Side-chain changes in an antibody Fv against a periplasmic heavy metal sensor

The target was a bacterial periplasmic heavy metal sensor: MQQQRTIGLKPEQRTTITRAIQEFQTKVLDLQWQMQDETQRLTELLDKPAVDQTAALAQIDKLLAVERDVKRAHIGLLIQIKNNLTADQQARLRQVSSP

The starting Fv, its heavy and light chains each numbered sequentially, was: VH: DVQLQESGPSLVKPSQTLSLTCSVTGDSLFSPIWSWIRKFPGNRLEYMGFVIYNIYTEYNPSLKSRISITRDTSKNQYYLDLNSVTTEDTATYYCANNALIYWGQGTLVTVSA VL: DIVLTQSPATLSVTPGNSVSLSCRASQSIGNYLHWYQQKSHESPRLLIKYASSRMSGIPSRFSGSGSGTDFTLSINSVETEDFGMYFCQQAKELLPTFGGGTKLEIK

Backbone model:
């Protein structure tokens, strides 16, 4: 069985998934920029001959907060997609994506 | 820094299956969405399809019965299979992630007898 | 099925001059329009997201404008490194589509 639109997605399901992906992509683009910026700042602090421990540890806390927000966004998208699919639709997708 | 690298054959005969691998290195935490795109001679880009984790896929209707995109999380790889190729499938194939922000280097696949 | 029409197909310009590239959508896509640059033998690079938001690291000479159906990518004072292909991409629908591209070339 092919996974394309032949898995029986209804128009409402397709619309809901599209919106969820768009919202996720918007949020993740911003978070990825923030992640790159905070990582670069940490790298610069650690590359100094004398490392300021207080500043470096504060910077890692900022990086960890961004990573948390990214994980929450990923799980949120997963939940939105799964809750929008029927059990039969999910079973068909698992057969293709297994390990 | 996420890096993507396409690999597979550069020459495929008509009617065969074109199989490509995208290997991902670096932190892939940020993108559950993995895509294949191809560029034809003459610079036309075509989005082929995507997979989100292992729970959702969507394919270009023009390819619907010929395409399969799958993922192996244990190897941090995902795959394109395109069945029954013709010379019209000659193109440079790219994998991409994160809403098409990060693209691989591309691999040219020629379909000829 | 959203069709993106880019014009002109080819744009010849002397470095130092400014240019504008057009992308027209067959139906309203709001601001869900992205611009990519592809230089010879390279993969596409995202320049502008959501019609007007420049990606980090992209020179300020690049700017995007428009909404709905008519979009413009502007390059002030073109540099030799800017020559190549430029594509627009709609992100309104689940499956993206691309415009046919504009080739920016010297002279």
């Amino acid at each position: 069985m092919q996974q394309q639109r032949t898995i029986g997605l209804k128009p409402e399901q397709r619309t809901t998934i599209t919106r969820a992906i768009q919202e996720f992509q918007t949020k993740v683009l911003d978070l990825q920029w923030q992640m790159q910026d905070e990582t670069q700042r940490l790298t610069e602090l650690l590359d100094k001959p004398a490392v300021d421990q207080t500043a470096a540890l504060a910077q890692i806390d900022k990086l960890l907060a961004v990573e948390r927000d990214v994980k929450r966004a990923h799980i949120g998208l997963l939940i939105q997609i799964k809750n929008n699919l029927t059990a039969d639709q999910q079973a068909r997708l698992r057969q293709v994506s297994s390990p | 820094d996420v890096q993507l690298q396409e690999s597979g054959p550069s020459l495929v005969k008509p009617s065969q299956t074109l199989s490509l691998t995208c290997s991902v290195t670096g932190d892939s935490l940020f993108s559950p969405i993995w895509s294949w795109i191809r560029k034809f001679p003459g610079n036309r880009l075509e989005y082929m399809g995507f997979v989100i984790y292992n729970i959702y896929t969507e394919y270009n209707p023009s390819l619907k019965s010929r395409i399969s995109i799958t993922r192996d999380t244990s190897k941090n790889q995902y795959y394109l299979d395109l069945n029954s190729v013709t010379t019209e499938d000659t193109a440079t194939y790219y994998c991409a992630n994160n809403a098409l922000i990060y693209w691989g280097q591309g691999t040219l696949v020629t379909v000829s007898a | 099925d959203i069709v993106l029409t880019q014009s002109p197909a080819t744009l010849s310009v002397t470095p130092g001059n400014s240019v504008s590239l057009s992308c027209r959508a067959s139906q309203s896509i709001g601001n869900y329009l992205h611009w990519y640059q592809q230089k010879s033998h390279e993969s596409p690079r995202l320049l502008i997201k959501y019609a007007s938001s420049r990606m980090s690291g992209i020179p300020s000479r690049f700017s995007g404008s428009g909404s709905g159906t008519d979009f413009t990518l502007s390059i002030n004072s073109v540099e030799t490194e800017d020559f190549g292909m430029y594509f627009c991409q709609q992100a309104k629908e689940l499956l993206p589509t691309f415009g046919g591209g504009t080739k920016l070339e010297i002279k």

All structures and binding effects were predicted from computer models, not measured.

1. Grafting L to I at heavy position 29, in CDR-H1, onto the starting sequence left its predicted grip about the same. Leucine had no steady contact, and isoleucine only grazed target V70 and H74. The starting design remained the parent sequence.

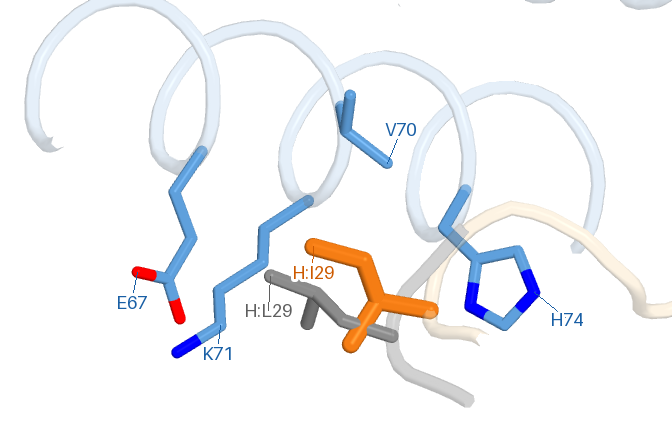
L to I at heavy position 29 near target E67, V70, K71 and H74, with the old side chain gray, the new one orange and target residues blue. The close-ups each come from a single predicted structure, whose polar contacts are dashed; the description keeps to bonds found in a majority of the models.

2. When Y to N at heavy position 56, N to Q at heavy 98, Y to F at light 50 and S to K at light 56 were modeled, the complex was essentially unaffected. Heavy N56 gave up packing against target L9 and I17, and light F50, lacking a hydroxyl, lost the hydrogen bond to target T26. In the shifted pose, heavy Q98 met target I21 and light K56 formed a salt bridge with target D37. Gains may have offset losses, and nothing was kept.

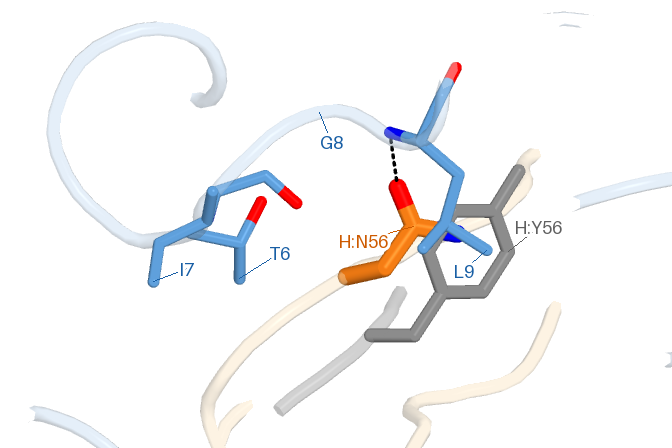
Y to N at heavy position 56 near target T6, I7, G8 and L9, with the old binder overlaid on the new pose.

3. Incorporating I to V at heavy position 55 and Y to F at heavy 102 was not predicted to alter affinity. In CDR-H2, position 55 exchanged target I81 for L93, another aliphatic partner. In CDR-H3, position 102 went from brushing target Q32 to resting against Q36. The parent sequence stood.

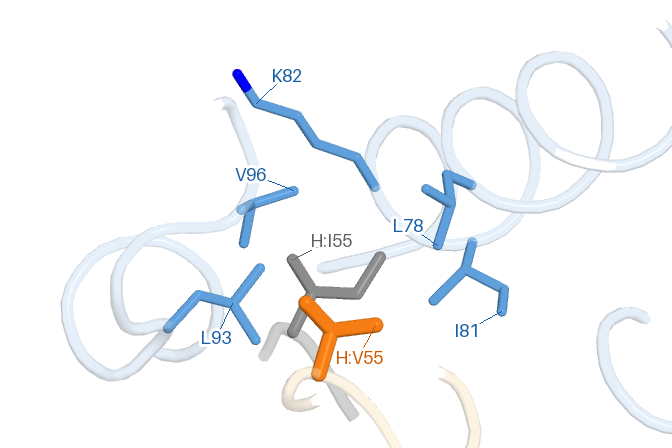
I to V at heavy position 55 near target L78, I81 and L93.

4. Grafting I to F at heavy position 55 onto the parent sequence left its modeled grip unchanged. The larger ring reached both target I81 and L93, but the pose moved and heavy A99 lost target Q25, possibly cancelling the gain. The change was dropped.

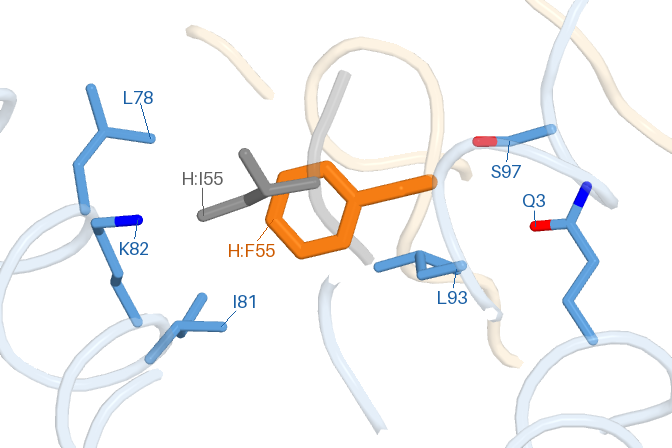
I to F at heavy position 55 near target L78, I81 and L93.

5. When N to Y at heavy position 54 and I to V at heavy 55 were modeled, stability was about the same. Tyrosine lost the asparagine's packing and backbone hydrogen bond with target S97, while valine lay against target L78 instead of I81. The S97 bond therefore seemed dispensable here. Neither change was retained.

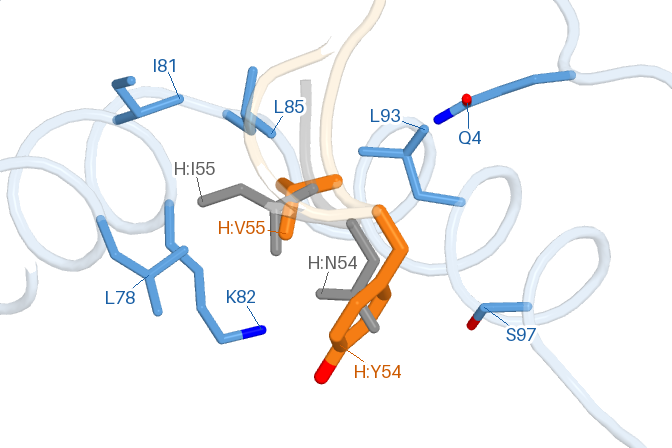
N to Y at heavy position 54 and I to V at heavy 55 near target L78, I81, L93 and S97.

6. Incorporating P to L at heavy position 32 and I to V at heavy 101 left predicted affinity level. In CDR-H1, leucine kept the proline's contacts with target F24, H74 and L77 and added L78. In CDR-H3, valine met target W33 instead of L29. The binder also shifted, costing heavy Y53, N54 and A99 their packing, and the variant was set aside.

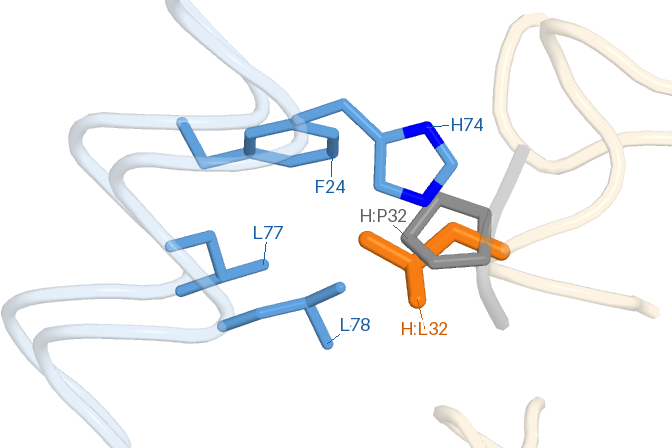
P to L at heavy position 32 near target F24, H74, L77 and L78.

7. Grafting N to R at heavy position 54, N to I at heavy 98 and Y to W at heavy 102 onto the parent sequence made little difference to its computed grip. In an altered pose, arginine lost the bond to target S97, isoleucine only skimmed target I21, F24 and Q25, and tryptophan settled against target Q32. None was carried forward.

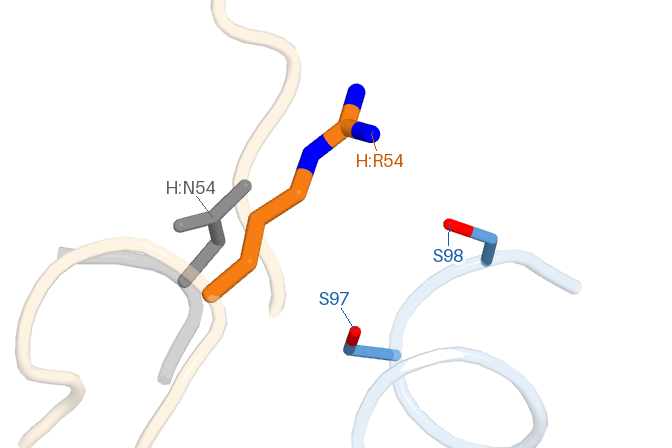
N to R at heavy position 54 near target S97 and S98.

8. When Y to F at light position 32, in CDR-L1, was modeled, the complex was unaffected. Tyrosine had scarcely reached target Q22 and phenylalanine had no lasting contact, so the hydroxyl probably contributed little. Tyrosine stayed.

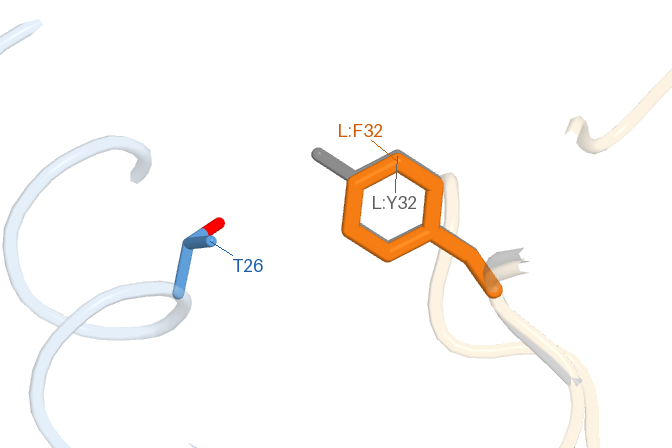
Y to F at light position 32 near target T26, with the old binder overlaid on the new pose.

9. Incorporating N to Q at heavy position 98 alone did not appreciably alter predicted affinity. Asparagine had brushed target V28 and Q32, whereas the longer amide lay against Q25. Heavy N54 meanwhile lost its packing with target S97. The parent sequence was retained.

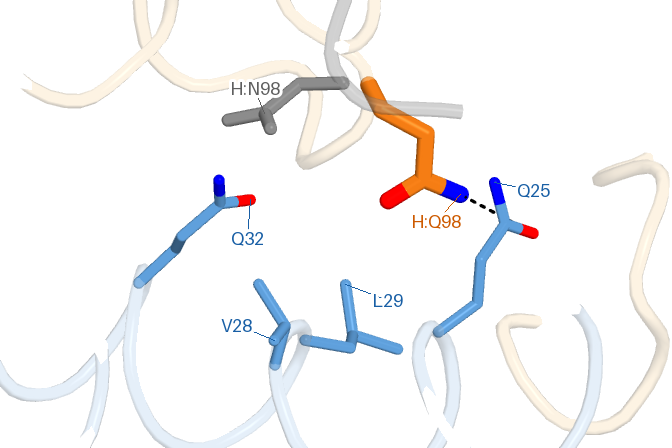
N to Q at heavy position 98 near target Q25, V28, L29 and Q32.

10. Grafting P to L at heavy position 32, T to L at heavy 57 and S to V at light 56 onto the parent sequence improved its predicted grip. Heavy L32 again added target L78. Heavy L57 reached target Q4, V96 and S97, where threonine had made no steady contact, and light V56 stayed against target W33. Elsewhere, heavy L29 gained target E67 and V70, and heavy Y56 gained target I81. Greater nonpolar burial plausibly helped, although no change was isolated and heavy L32 had brought no net gain in variant 6. This became the parent sequence.

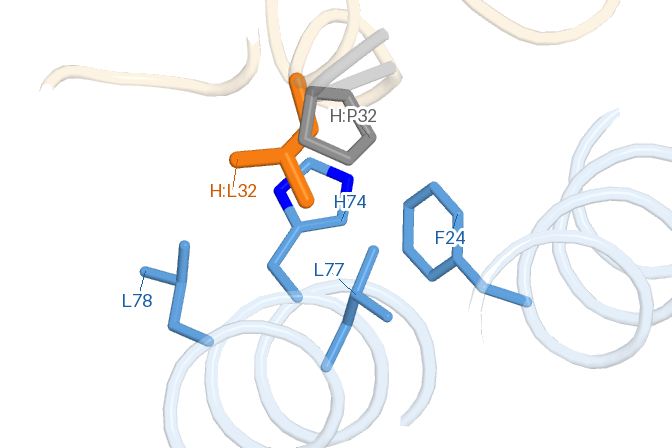
P to L at heavy position 32 beside target F24, H74, L77 and L78.

11. When Y to F at heavy position 53 and E to D at heavy 58, both in CDR-H2, were modeled, the complex was destabilized. Phenylalanine engaged target L78 more fully, but aspartate lost the salt bridge to target R14, perhaps because it was one methylene too short. The pose shifted as well, and both changes were rejected.

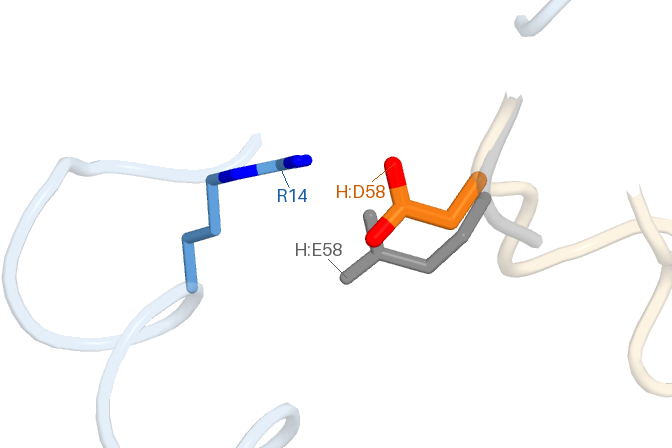
E to D at heavy position 58 near target R14, with the old binder overlaid on the new pose.

12. Incorporating E to Q at heavy position 58 reduced predicted affinity. Glutamine preserved length but removed the charge, and the bridge to target R14 vanished. As the binder moved, heavy L29 and Y56 also lost contacts. Taken with variant 11, this suggested that both charge and reach mattered. Glutamate stayed.

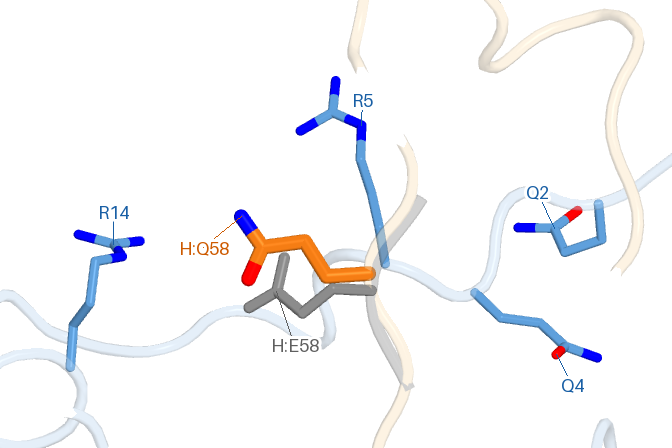
E to Q at heavy position 58 near target Q2, Q4, R5 and R14.

13. Grafting A to N at heavy position 99 and Y to N at heavy 102, both in CDR-H3, onto the parent sequence tightened its modeled grip. Heavy N99 kept the alanine's contacts with target Q25 and L29 and added a hydrogen bond to the Q25 backbone. Heavy N102 surrendered the tyrosine's packing and hydrogen bond with target Q32. The new bond may have outweighed that loss, but the changes were tested only together. Both were kept.

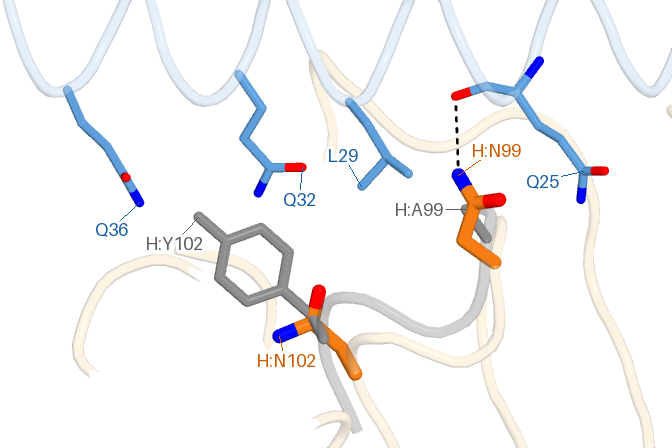
A to N at heavy position 99 and Y to N at heavy 102 near target Q25, L29, Q32 and Q36.

14. When F to V at heavy position 30, I to P at heavy 55 and I to E at heavy 101 were modeled, the complex was destabilized. The CDR-H1 phenylalanine had spanned target V28, L31, Q32, M35 and V70, of which valine retained only Q32 and V70. Proline left target L78 and I81 for L93, R94 and S97, and glutamate put a charge against nonpolar target L29. Any of these could have been costly, and all were discarded.

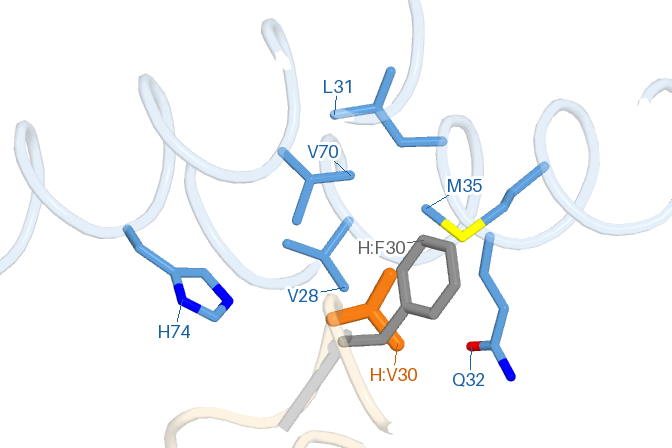
F to V at heavy position 30 near target V28, L31, Q32, M35 and V70.

15. Incorporating Y to N at heavy position 53 boosted predicted affinity. Tyrosine had rested against target L78, whereas the small, polar asparagine only grazed target S97. The contacts did not explain the gain. The change entered the parent sequence.

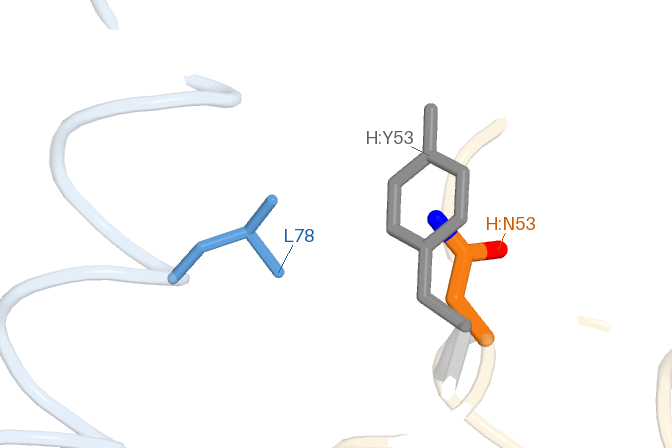
Y to N at heavy position 53 near target L78.

16. Grafting Y to W at heavy position 56, N to Y at heavy 102, M to W at light 55 and A to V at light 91 onto the parent sequence improved its computed grip. Heavy W56 kept target L9, I17, I21 and I81 and extended to L85 and L93. The other three positions had lacked steady contacts. Now light W55, in CDR-L2, covered target L29, Q32 and W33, heavy Y102 hydrogen-bonded to target Q36, and light V91 brushed target Q22. Light R54 also gained a backbone hydrogen bond with target W33. The broad indoles plausibly suited these largely nonpolar surfaces, though credit could not be divided. All four changes were kept.

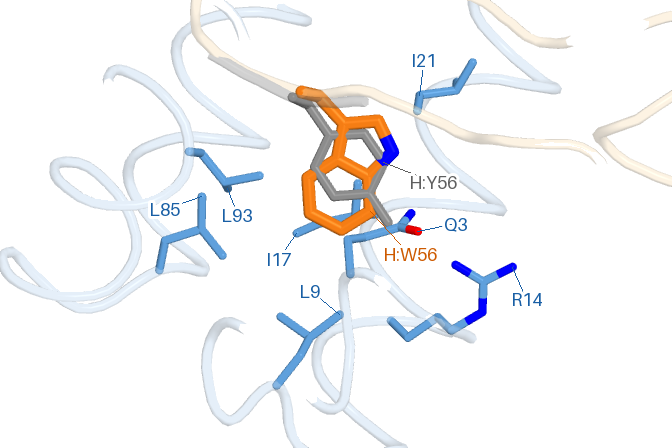
Y to W at heavy position 56 near target L9, I17, I21, L85 and L93.

17. When R to L at light position 54, in CDR-L2, was modeled, the complex was essentially unaffected. The backbone hydrogen bond with target W33 survived, apparently indifferent to the side chain. Arginine stayed.

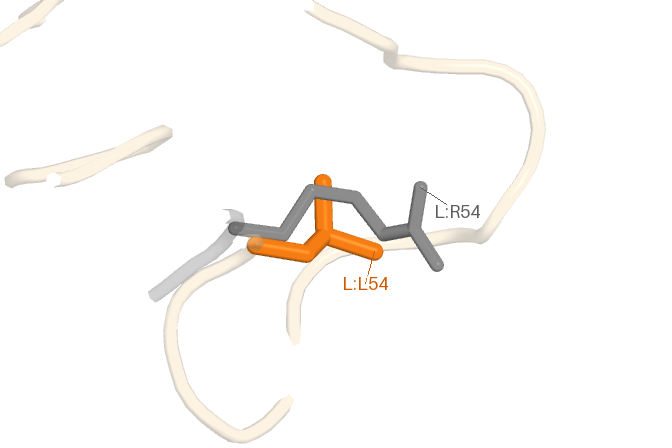
R to L at light position 54, with no target residue near enough to be drawn.

18. Incorporating I to L at heavy position 55, I to V at heavy 101 and R to L at light 54 left predicted affinity about the same. Heavy L55 held target L78 but lost I81, heavy V101 held target Q32 but lost L29, and light L54 preserved the backbone bond. These small aliphatic losses seemed tolerable, but the variant was not adopted.

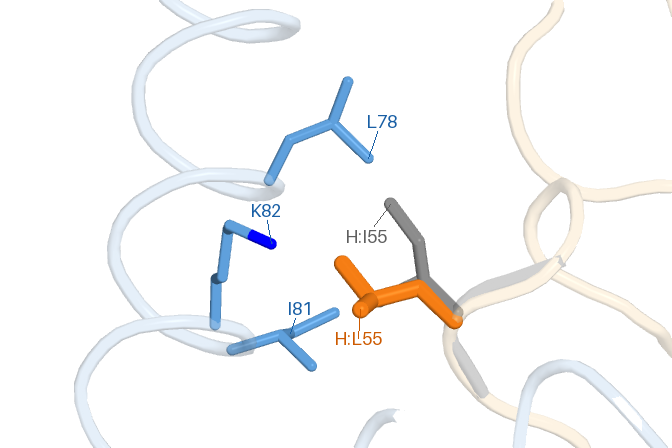
I to L at heavy position 55 near target L78, I81 and K82.

The best design was variant 16, predicted to bind far better than the start: VH: DVQLQESGPSLVKPSQTLSLTCSVTGDSLFSLIWSWIRKFPGNRLEYMGFVINNIWLEYNPSLKSRISITRDTSKNQYYLDLNSVTTEDTATYYCANNNLIYWGQGTLVTVSA VL: DIVLTQSPATLSVTPGNSVSLSCRASQSIGNYLHWYQQKSHESPRLLIKYASSRWVGIPSRFSGSGSGTDFTLSINSVETEDFGMYFCQQVKELLPTFGGGTKLEIK

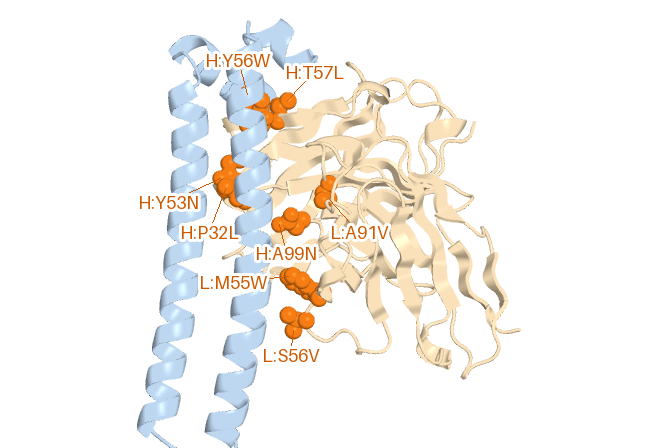
The final complex, with the target pale blue, the binder pale orange and side chains that differ from the start as orange spheres.

The predictions favored broad nonpolar coverage of the target's helices. In the best design, heavy W56 covered the patch around target I17, I21 and I81, heavy F30 spanned target V28, M35 and V70, and light W55 lay against target L29 and W33. Leucines at heavy 29, 32 and 57 extended that coverage. Several of these residues arrived in groups, so their separate worth remained uncertain.

Among polar residues, the clearest predicted preferences were glutamate at heavy 58, paired with target R14, and asparagine over tyrosine at heavy 53. Asparagine at heavy 99, beside the target Q25 backbone, was favored as part of a pair. The models argued against shortening or neutralizing heavy E58, and against combining a smaller heavy 30 with proline at heavy 55 and a charge at heavy 101. Exchanging heavy I55 for V, L or F brought no predicted benefit.